A nanobody against ribosomal protein L11 methyltransferase

The starting design is a nanobody modelled with its CDR loops lying across the β-strands of its target, ribosomal protein L11 methyltransferase from Alphaproteobacteria (possibly a single domain of it).

Target sequence: MQFQFNSNSSVMGTENVAERIEEMVRQKLARYEERLTRVEVHVADENGSKHGADDKHCTIEARPRGGKPIGVTEKAAKVDDAARKAANTLAQRLERHFGKGEKHRHEPRPDKVL

Starting design: EVQLVESGGGLVKPGGSLRLSCAASGFTFSSSNMAWFRQAPGKEREFVSAISLFGTEHYADSVKGRFTISRDNAKNSLYLQMNSLRAEDTAVYYCARARYMPDLEDERYYDYWGQGTLVTVSS

Co-folded model of the target and the binder:
């Protein structure tokens, strides 16, 4: 699973922010790691601190192996909180996505008819 | 104030090409998902193409191979290159912005829309 982190110019000064967010996201998605080819994280300040409340956004996109991307966006007052919320929501959507695939693995096909 | 201003529409013959542009302001363009929708007279608005903030492109089946979406984050601009145009491509084309959601083809996830630009494909 490849991991990429980026931010816009409004969320600069990332001493450990990229490393903290990567570690947290990898941990929350660990059970999907072999079924994902890529995870991308983007953090941004929506309005450049115009009002300052809940203006940090985190978007995470996960790419299932051979499948369409699945993405989420969450917001919070702090970057770490927005990222944590986004990772949790993404994990829930991945659970549903892969759970649907598991439901159809045991469905019989033409050999049952015969 | 969020603004999306489309341009580049016009009259073109079947088989021709047009390039639509959407100038965006009032939000962080590079952090947004962007899309084109279209509405023909008397029809419901339909999805054409989307590009995620990561550059992942999505196309309606009816335009795959003929239309190309792109974005230029330095210019806060979204583009739609339309080739091999057909009469059924005649519509008002809308630029739209969304925060990322599971289905970029669903218009309900788009919170800002431009005024539209008319594309007419006629001999």
């Amino acid at each position: 699973m490849q991991f990429q982190f980026n931010s816009n110019s409004s969320v600069m000064g990332t001493e450990n922010v990229a490393e903290r967010i990567e570690e947290m996201v990898r941990q929350k998605l660990a059970r999907y790691e072999e079924r994902l080819t890529r995870v991308e994280v983007h953090v941004a300040d929506e309005n450049g601190s115009k009002h300052g409340a809940d203006d940090k956004h985190c978007t995470i996109e996960a790419r299932p192996r051979g499948g369409k991307p699945i993405g989420v966006t969450e917001k919070a007052a702090k970057v770490d909180d927005a990222a944590r919320k986004a990772a949790n929501t993404l994990a829930q959507r991945l659970e549903r996505h892969f759970g649907k695939g598991e439901k159809h693995r045991h469905e019989p096909r033409p050999d049952k008819v015969l | 104030e969020v603004q999306l201003v489309e341009s580049g529409g016009g009259l073109v013959k079947p088989g021709g090409s047009l390039r639509l542009s959407c100038a965006a302001s009032g939000f962080t363009f590079s952090s947004s998902n962007m899309a084109w929708f279209r509405q023909a007279p008397g029809k419901e608005r339909e999805f054409v193409s989307a590009i995620s903030l990561f550059g992942t492109e999505h196309y309606a089946d009816s335009v795959k191979g003929r239309f190309t979406i792109s974005r230029d984050n330095a210019k806060n601009s979204l583009y739609l290159q339309m080739n091999s145009l057909r009469a059924e491509d005649t519509a008002v084309y809308y630029c739209a912005r969304a925060r990322y959601m599971p289905d970029l083809e669903d218009e309900r996830y788009y919170d800002y829309w431009g005024q539209g630009t008319l594309v007419t494909v006629s001999s």

Numbering is sequential along each chain and follows no antibody scheme. In CDR2, Phe54 covers target Glu40, Val41, His42, Thr59 and Glu61, Leu53 rests on target His42 and Thr59, and Ser52 and Thr56 hydrogen-bond to target Glu61. Ser31 of CDR1 hydrogen-bonds to target His42. In CDR3, Tyr100 lies against target Thr73, with a backbone hydrogen bond as well, while Arg99 sits near another positive charge, target Lys75.

All structures and binding changes here come from a computer model's assessment of each interface, and none is measured. Each mutant is compared with the parent sequence, the best design so far, and replaces it only by ranking higher.

1. What happens when threonine 28 in CDR1 is changed to lysine? Prediction: The modelled interaction gets weaker. Thr28 only grazes target Asn8, and the lysine mutant cannot be placed on the target with confidence. So faint a contact does not explain the loss.

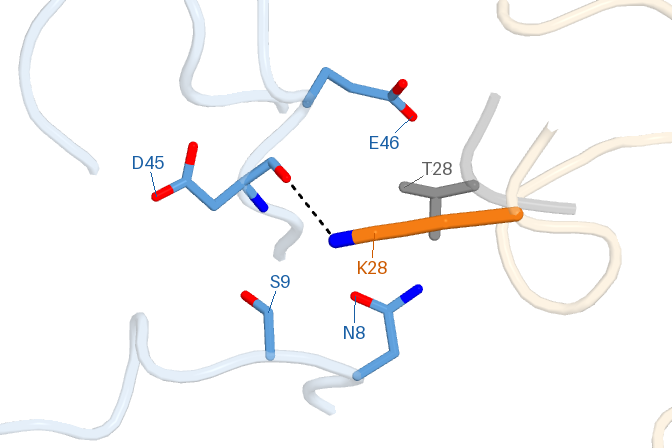
Threonine 28 (gray) to lysine (orange), with target Asn8, Ser9, Asp45 and Glu46 in blue. Here and below, any dashes link polar atoms that lie close in one sampled model; the text counts only contacts that most of the models share.

2. How does proline 102 to asparagine, in CDR3, fare? Prediction: This mutant underperforms in silico. Pro102 lies just within reach of target Gly71 and Arg93. With asparagine the binder's position is uncertain, so there are no new contacts to reveal the cause.

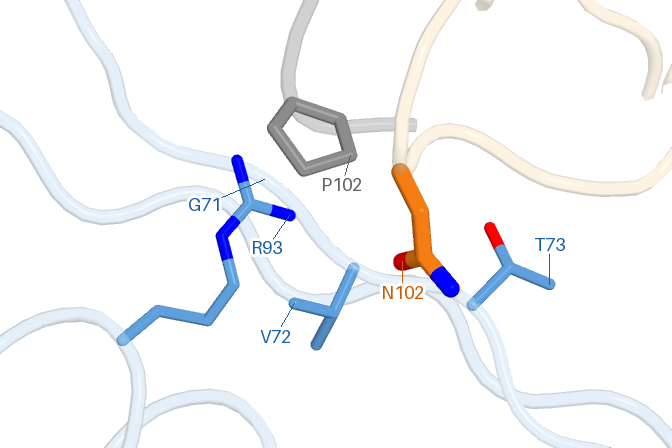
Proline 102 to asparagine, near target Gly71, Val72, Thr73 and Arg93.

3. What comes of pairing histidine 58 to phenylalanine in CDR2 with methionine 101 to tyrosine in CDR3? Prediction: The modelled interaction gets much stronger, and both mutations enter the parent sequence. Neither residue at position 58 keeps a steady contact here. Met101 only brushes target Gly71 and Arg93, whereas Tyr101 lies across target Thr59, Glu61, Gly71 and Val72 and hydrogen-bonds to Glu61. A glycine in a strand leaves room for a flat ring, which may suit tyrosine, but the gain belongs to the pair.

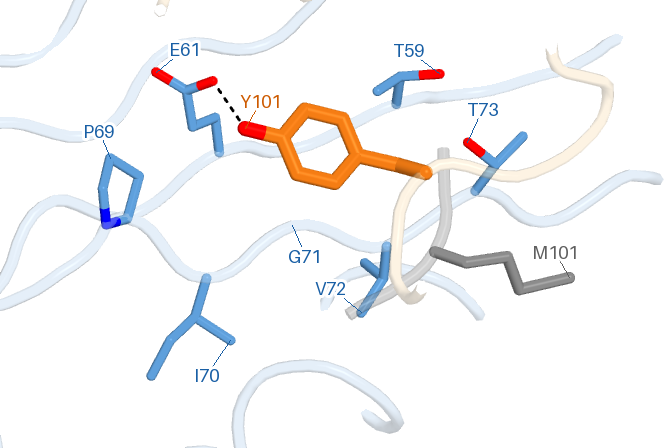
Methionine 101 to tyrosine, with target Thr59, Glu61, Gly71 and Val72.

4. What does tyrosine 101 to tryptophan do? Prediction: The mutant is inferior by the score. Tryptophan still covers target Thr59, Glu61 and Gly71, but loses the contact with Val72 and the hydrogen bond to Glu61. The site seems to want a well-placed hydroxyl as well as a ring.

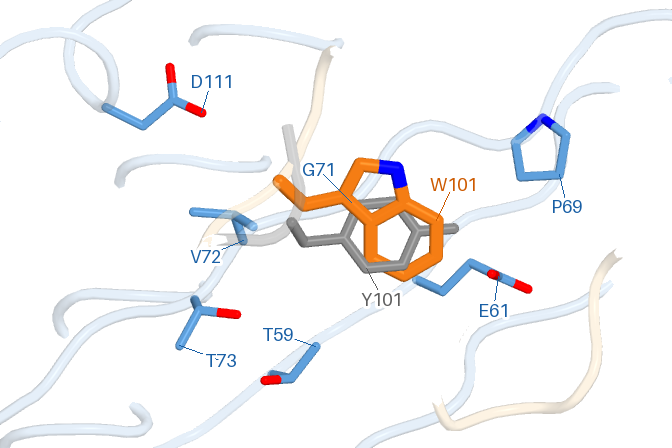
Tyrosine 101 to tryptophan, beside target Thr59, Glu61, Gly71 and Val72.

5. In CDR1, what follows from serine 31 to aspartate? Prediction: The modelled interaction is about unchanged, and serine stays. Ser31 both touches target His42 and hydrogen-bonds to it, while aspartate keeps just the bond. Either small polar side chain appears able to partner the histidine.

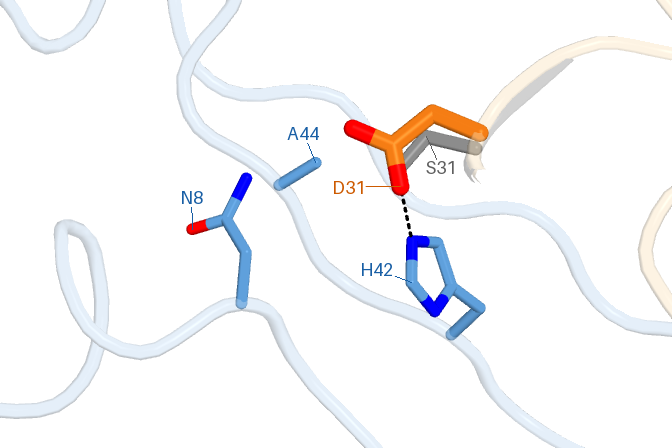
Serine 31 to aspartate, with target Asn8, His42 and Ala44.

6. Where does tyrosine 101 to valine rank? Prediction: It underperforms badly in silico, and no reliable arrangement of the complex emerges. Short, branched valine probably cannot span the surface from target Thr59 to Val72 as tyrosine does, and it has no hydroxyl for target Glu61.

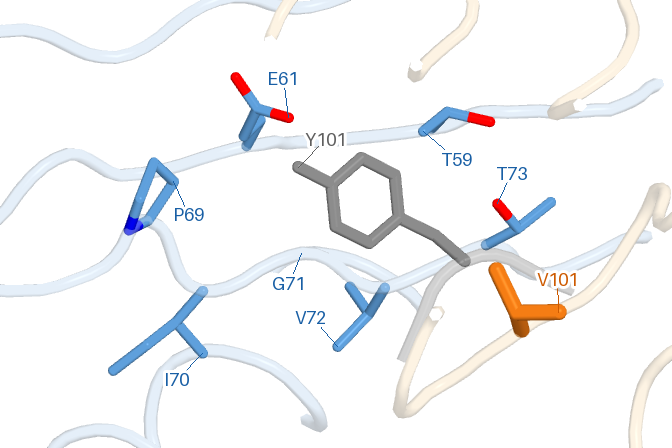
Tyrosine 101 to valine, near target Thr59, Glu61, Gly71 and Val72.

7. And one residue earlier in CDR3, tyrosine 100 to tryptophan? Prediction: The mutant is about level by the score, so tyrosine remains. Tyr100 rests on target Thr73, which tryptophan only skims. That side-chain contact seems to contribute little in this parent sequence.

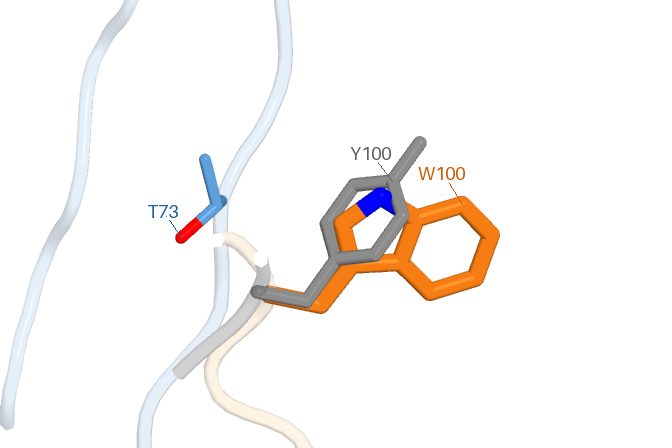
Tyrosine 100 to tryptophan, beside target Thr73.

8. What if phenylalanine 54 to asparagine comes together with tyrosine 100 to leucine? Prediction: The modelled interaction gets far weaker, and the binder's placement becomes doubtful. The mutations remove the CDR2 ring covering target Glu40, Val41, His42, Thr59 and Glu61, and the CDR3 ring on target Thr73. The broader footprint makes position 54 the likelier cause, though this mutant cannot separate the two.

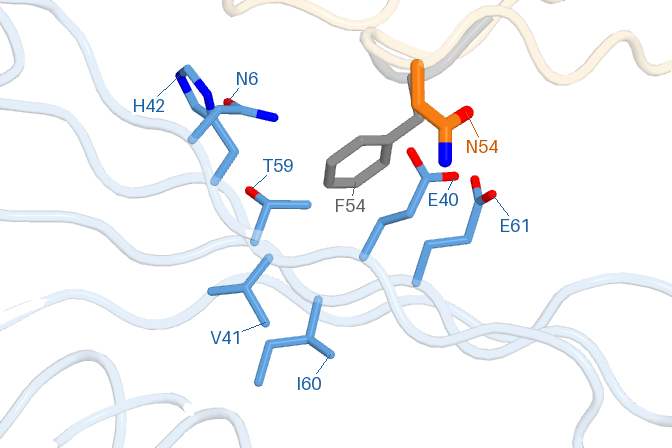
Phenylalanine 54 to asparagine, overlaid on the parent sequence's pose, with target Glu40, His42, Thr59 and Glu61.

9. How do tyrosine 101 to asparagine and proline 102 to tyrosine behave together? Prediction: The pair is inferior by the score. Asn101 makes only glancing contact with target Thr73. Tyr102 takes over much of the old tyrosine's role, lying on target Glu61, Gly71 and Val72 and hydrogen-bonding to Glu61, but it misses Thr59. A ring supplied from the next position apparently compensates only in part.

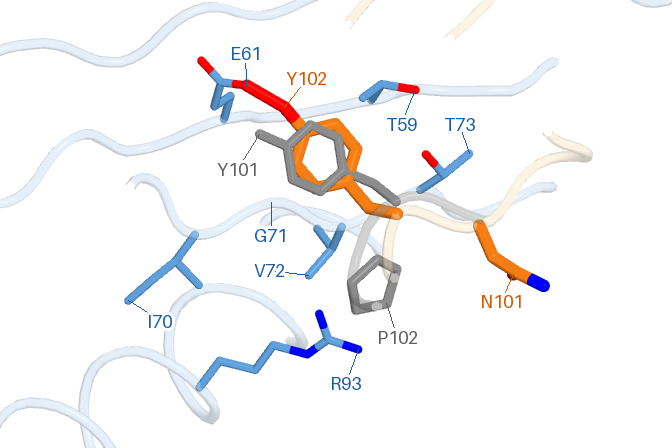
Tyrosine 101 to asparagine and proline 102 to tyrosine, with target Thr59, Glu61, Gly71, Val72 and Thr73.

10. What is the effect of tyrosine 100 to phenylalanine? Prediction: In silico it performs much like the parent sequence, and it is not kept. Without the hydroxyl, the ring's contact with target Thr73 becomes marginal. Together with the tryptophan result, this suggests that position 100 accepts various aromatic rings.

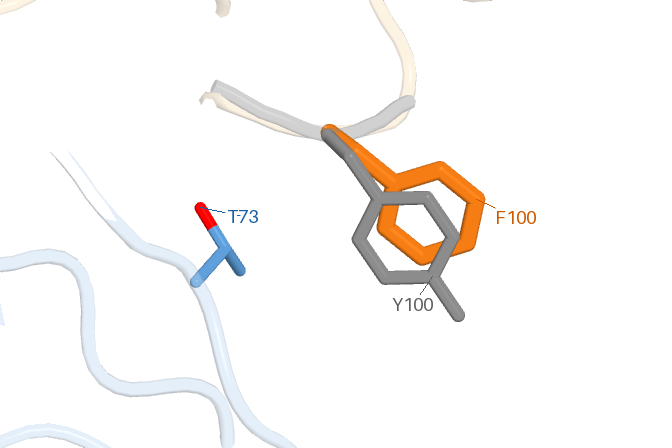
Tyrosine 100 to phenylalanine, next to target Thr73.

11. How does the interface respond to tyrosine 101 to arginine? Prediction: The mutant is far inferior by the score and has no trustworthy pose. Arginine could in principle pair with target Glu61, but a flexible, charged chain is probably a poor substitute for a ring lying over target Thr59, Gly71 and Val72.

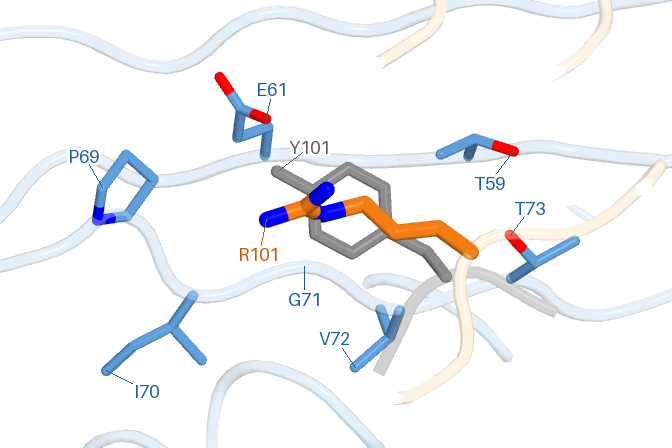
Tyrosine 101 to arginine, among target Thr59, Glu61, Gly71 and Val72.

12. What about threonine 56 to serine, in CDR2? Prediction: The mutant outperforms in silico and becomes the parent sequence. Both residues hydrogen-bond to target Glu61 and Arg63 and touch Pro69, so the local contacts do not explain the gain. Elsewhere, binder Arg99 now meets target Glu46, and binder Tyr100 meets target His57. Dropping the methyl group may let the loops settle a little differently.

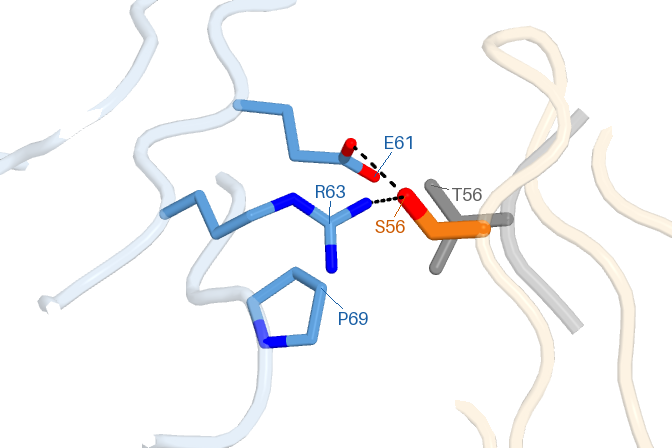
Threonine 56 to serine, with target Glu61, Arg63 and Pro69.

13. What results from phenylalanine 54 to isoleucine? Prediction: A much weaker modelled interaction results, with no dependable placement of the binder. Isoleucine is hydrophobic too, but its branched shape presumably cannot reproduce the ring's broad contact across target Glu40, Val41, His42, Thr59 and Glu61. Here the loss traces to position 54 alone.

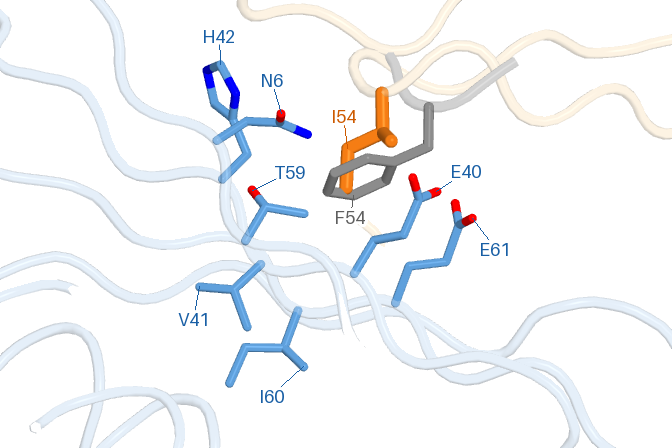
Phenylalanine 54 to isoleucine, near target Glu40, Val41, His42, Thr59 and Glu61.

14. Next door, how does leucine 53 to glycine compare? Prediction: It underperforms by a wide margin in silico, leaving the pose unresolved. Glycine has no side chain to lay on target His42 and Thr59, and its flexibility may also loosen the loop that presents binder Phe54.

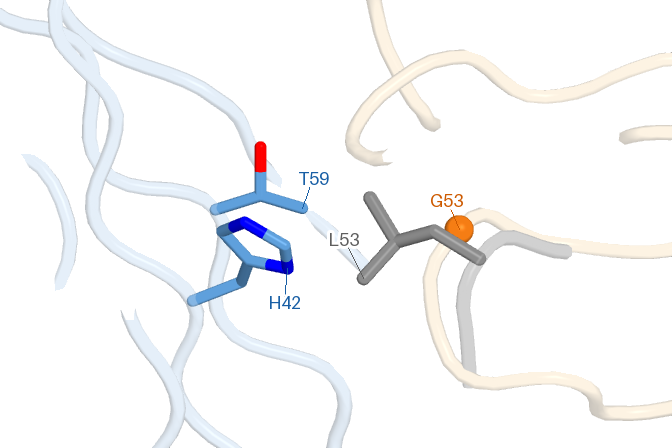
Leucine 53 to glycine, beside target His42 and Thr59.

15. In CDR3, what does proline 102 to aspartate bring? Prediction: The mutant is superior by the score and is the new parent sequence. A backbone hydrogen bond with target Arg93 gives way to a salt bridge with that helix residue. Binder Tyr100 gains packing and a hydrogen bond with target Lys75, and the backbone of binder Tyr101 switches its hydrogen bond from target Val72 to Thr73. Since similarly sized, neutral asparagine underperforms, the charge is a plausible cause, although that comparison involves an earlier parent sequence.

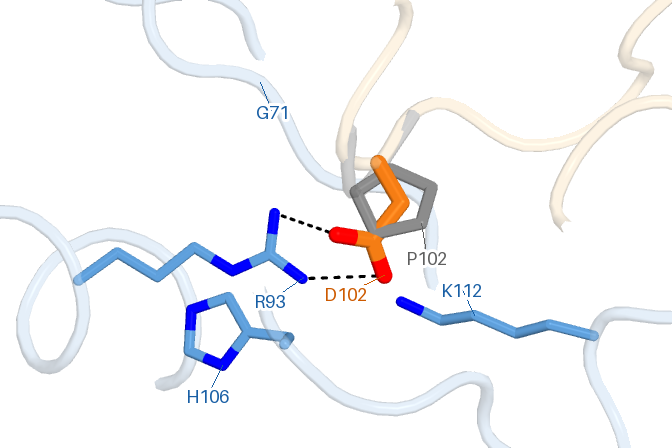
Proline 102 to aspartate, with the earlier binder overlaid on the mutant's pose, near target Gly71, Arg93, His106 and Lys112.

16. What happens with leucine 53 to valine plus serine 56 to glycine? Prediction: The modelled interaction weakens sharply. Valine still touches target His42 and Thr59, but glycine gives up serine's contacts with target Glu61, Arg63 and Pro69. The binder shifts: its Ser52 loses the bond to target Glu61, its Arg99 leaves target Glu46, and its Tyr101 leaves target Val72. Disrupted hydrogen bonding around Glu61 is a likely reason, though valine may share the blame.

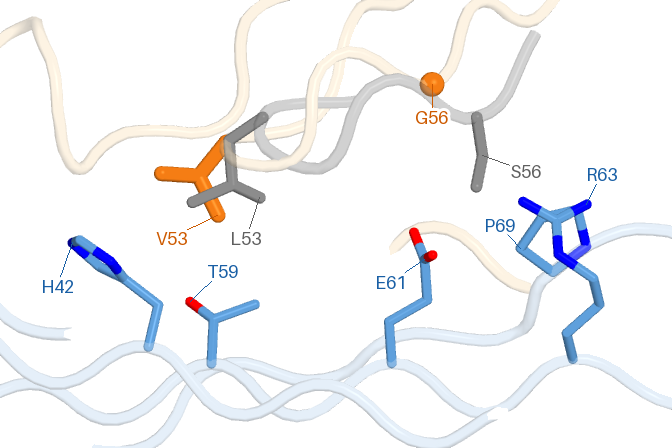
Leucine 53 to valine and serine 56 to glycine, with target His42, Thr59, Glu61, Arg63 and Pro69.

17. How does serine 52 to arginine fare alongside tyrosine 100 to glutamate? Prediction: By the score this mutant is greatly inferior, and its position on the target is unclear. Bulky arginine may not fit where serine bonds to target Glu61. Glutamate, despite a complementary charge, removes the ring lying against target Lys75, Lys112 and Thr73. Either mutation, or both, could be responsible.

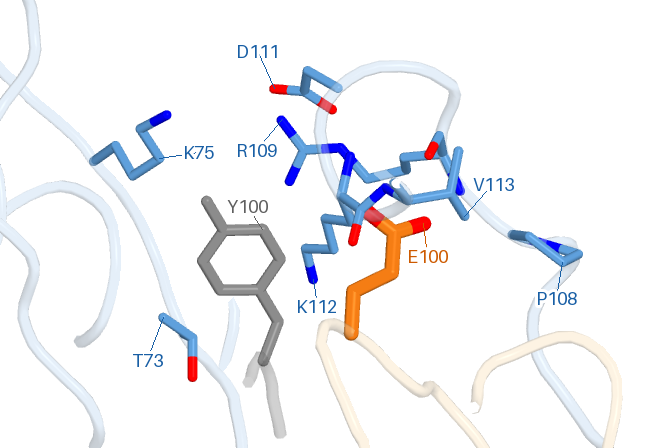
Tyrosine 100 to glutamate, overlaid on the parent sequence's pose, with target Thr73, Lys75 and Lys112.

18. Farther along CDR3, what does tyrosine 109 to valine do? Prediction: The modelled interaction holds about steady, and tyrosine is retained. Tyr109 hydrogen-bonds to the backbone of target His106 and leans on Pro108, while valine makes no lasting contact. Binder Tyr100 also loses its hold on target Lys75, so these contacts all appear dispensable.

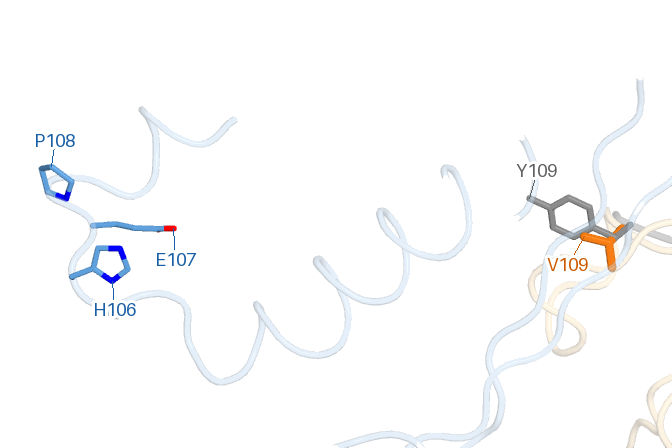
Tyrosine 109 to valine, near target His106, Glu107 and Pro108.

The best design overall is mutant 15, which far outperforms the starting design in silico. It carries threonine 56 to serine, histidine 58 to phenylalanine, methionine 101 to tyrosine and proline 102 to aspartate.

Final design: EVQLVESGGGLVKPGGSLRLSCAASGFTFSSSNMAWFRQAPGKEREFVSAISLFGSEFYADSVKGRFTISRDNAKNSLYLQMNSLRAEDTAVYYCARARYYDDLEDERYYDYWGQGTLVTVSS

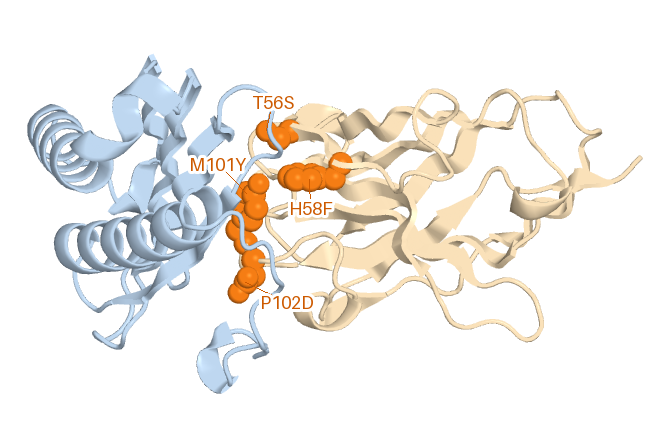
The final complex, with the target in pale blue, the binder in pale orange and the side chains that differ from the start as orange spheres.

What, then, does this target want from a binder? The predictions favor flat rings on the strands around target Thr59 and Glu61: phenylalanine at binder position 54, with leucine beside it at 53, and tyrosine at 101. They favor hydroxyl groups around target Glu61, supplied by binder Ser52, Ser56 and Tyr101, and an aspartate at 102 facing target Arg93. Binder Phe58 rests on target Lys68 and Pro69 in the final model, but its own contribution is untested.

There is more freedom elsewhere on the binder, where aspartate at 31, other aromatic rings at 100 and valine at 109 each leave predicted binding about the same. The changes to avoid, on these predictions, are lysine at 28, asparagine at 102, tryptophan at 101 and, above all, removing the ring at 54 or 101 or stripping CDR2 contact residues down to glycine.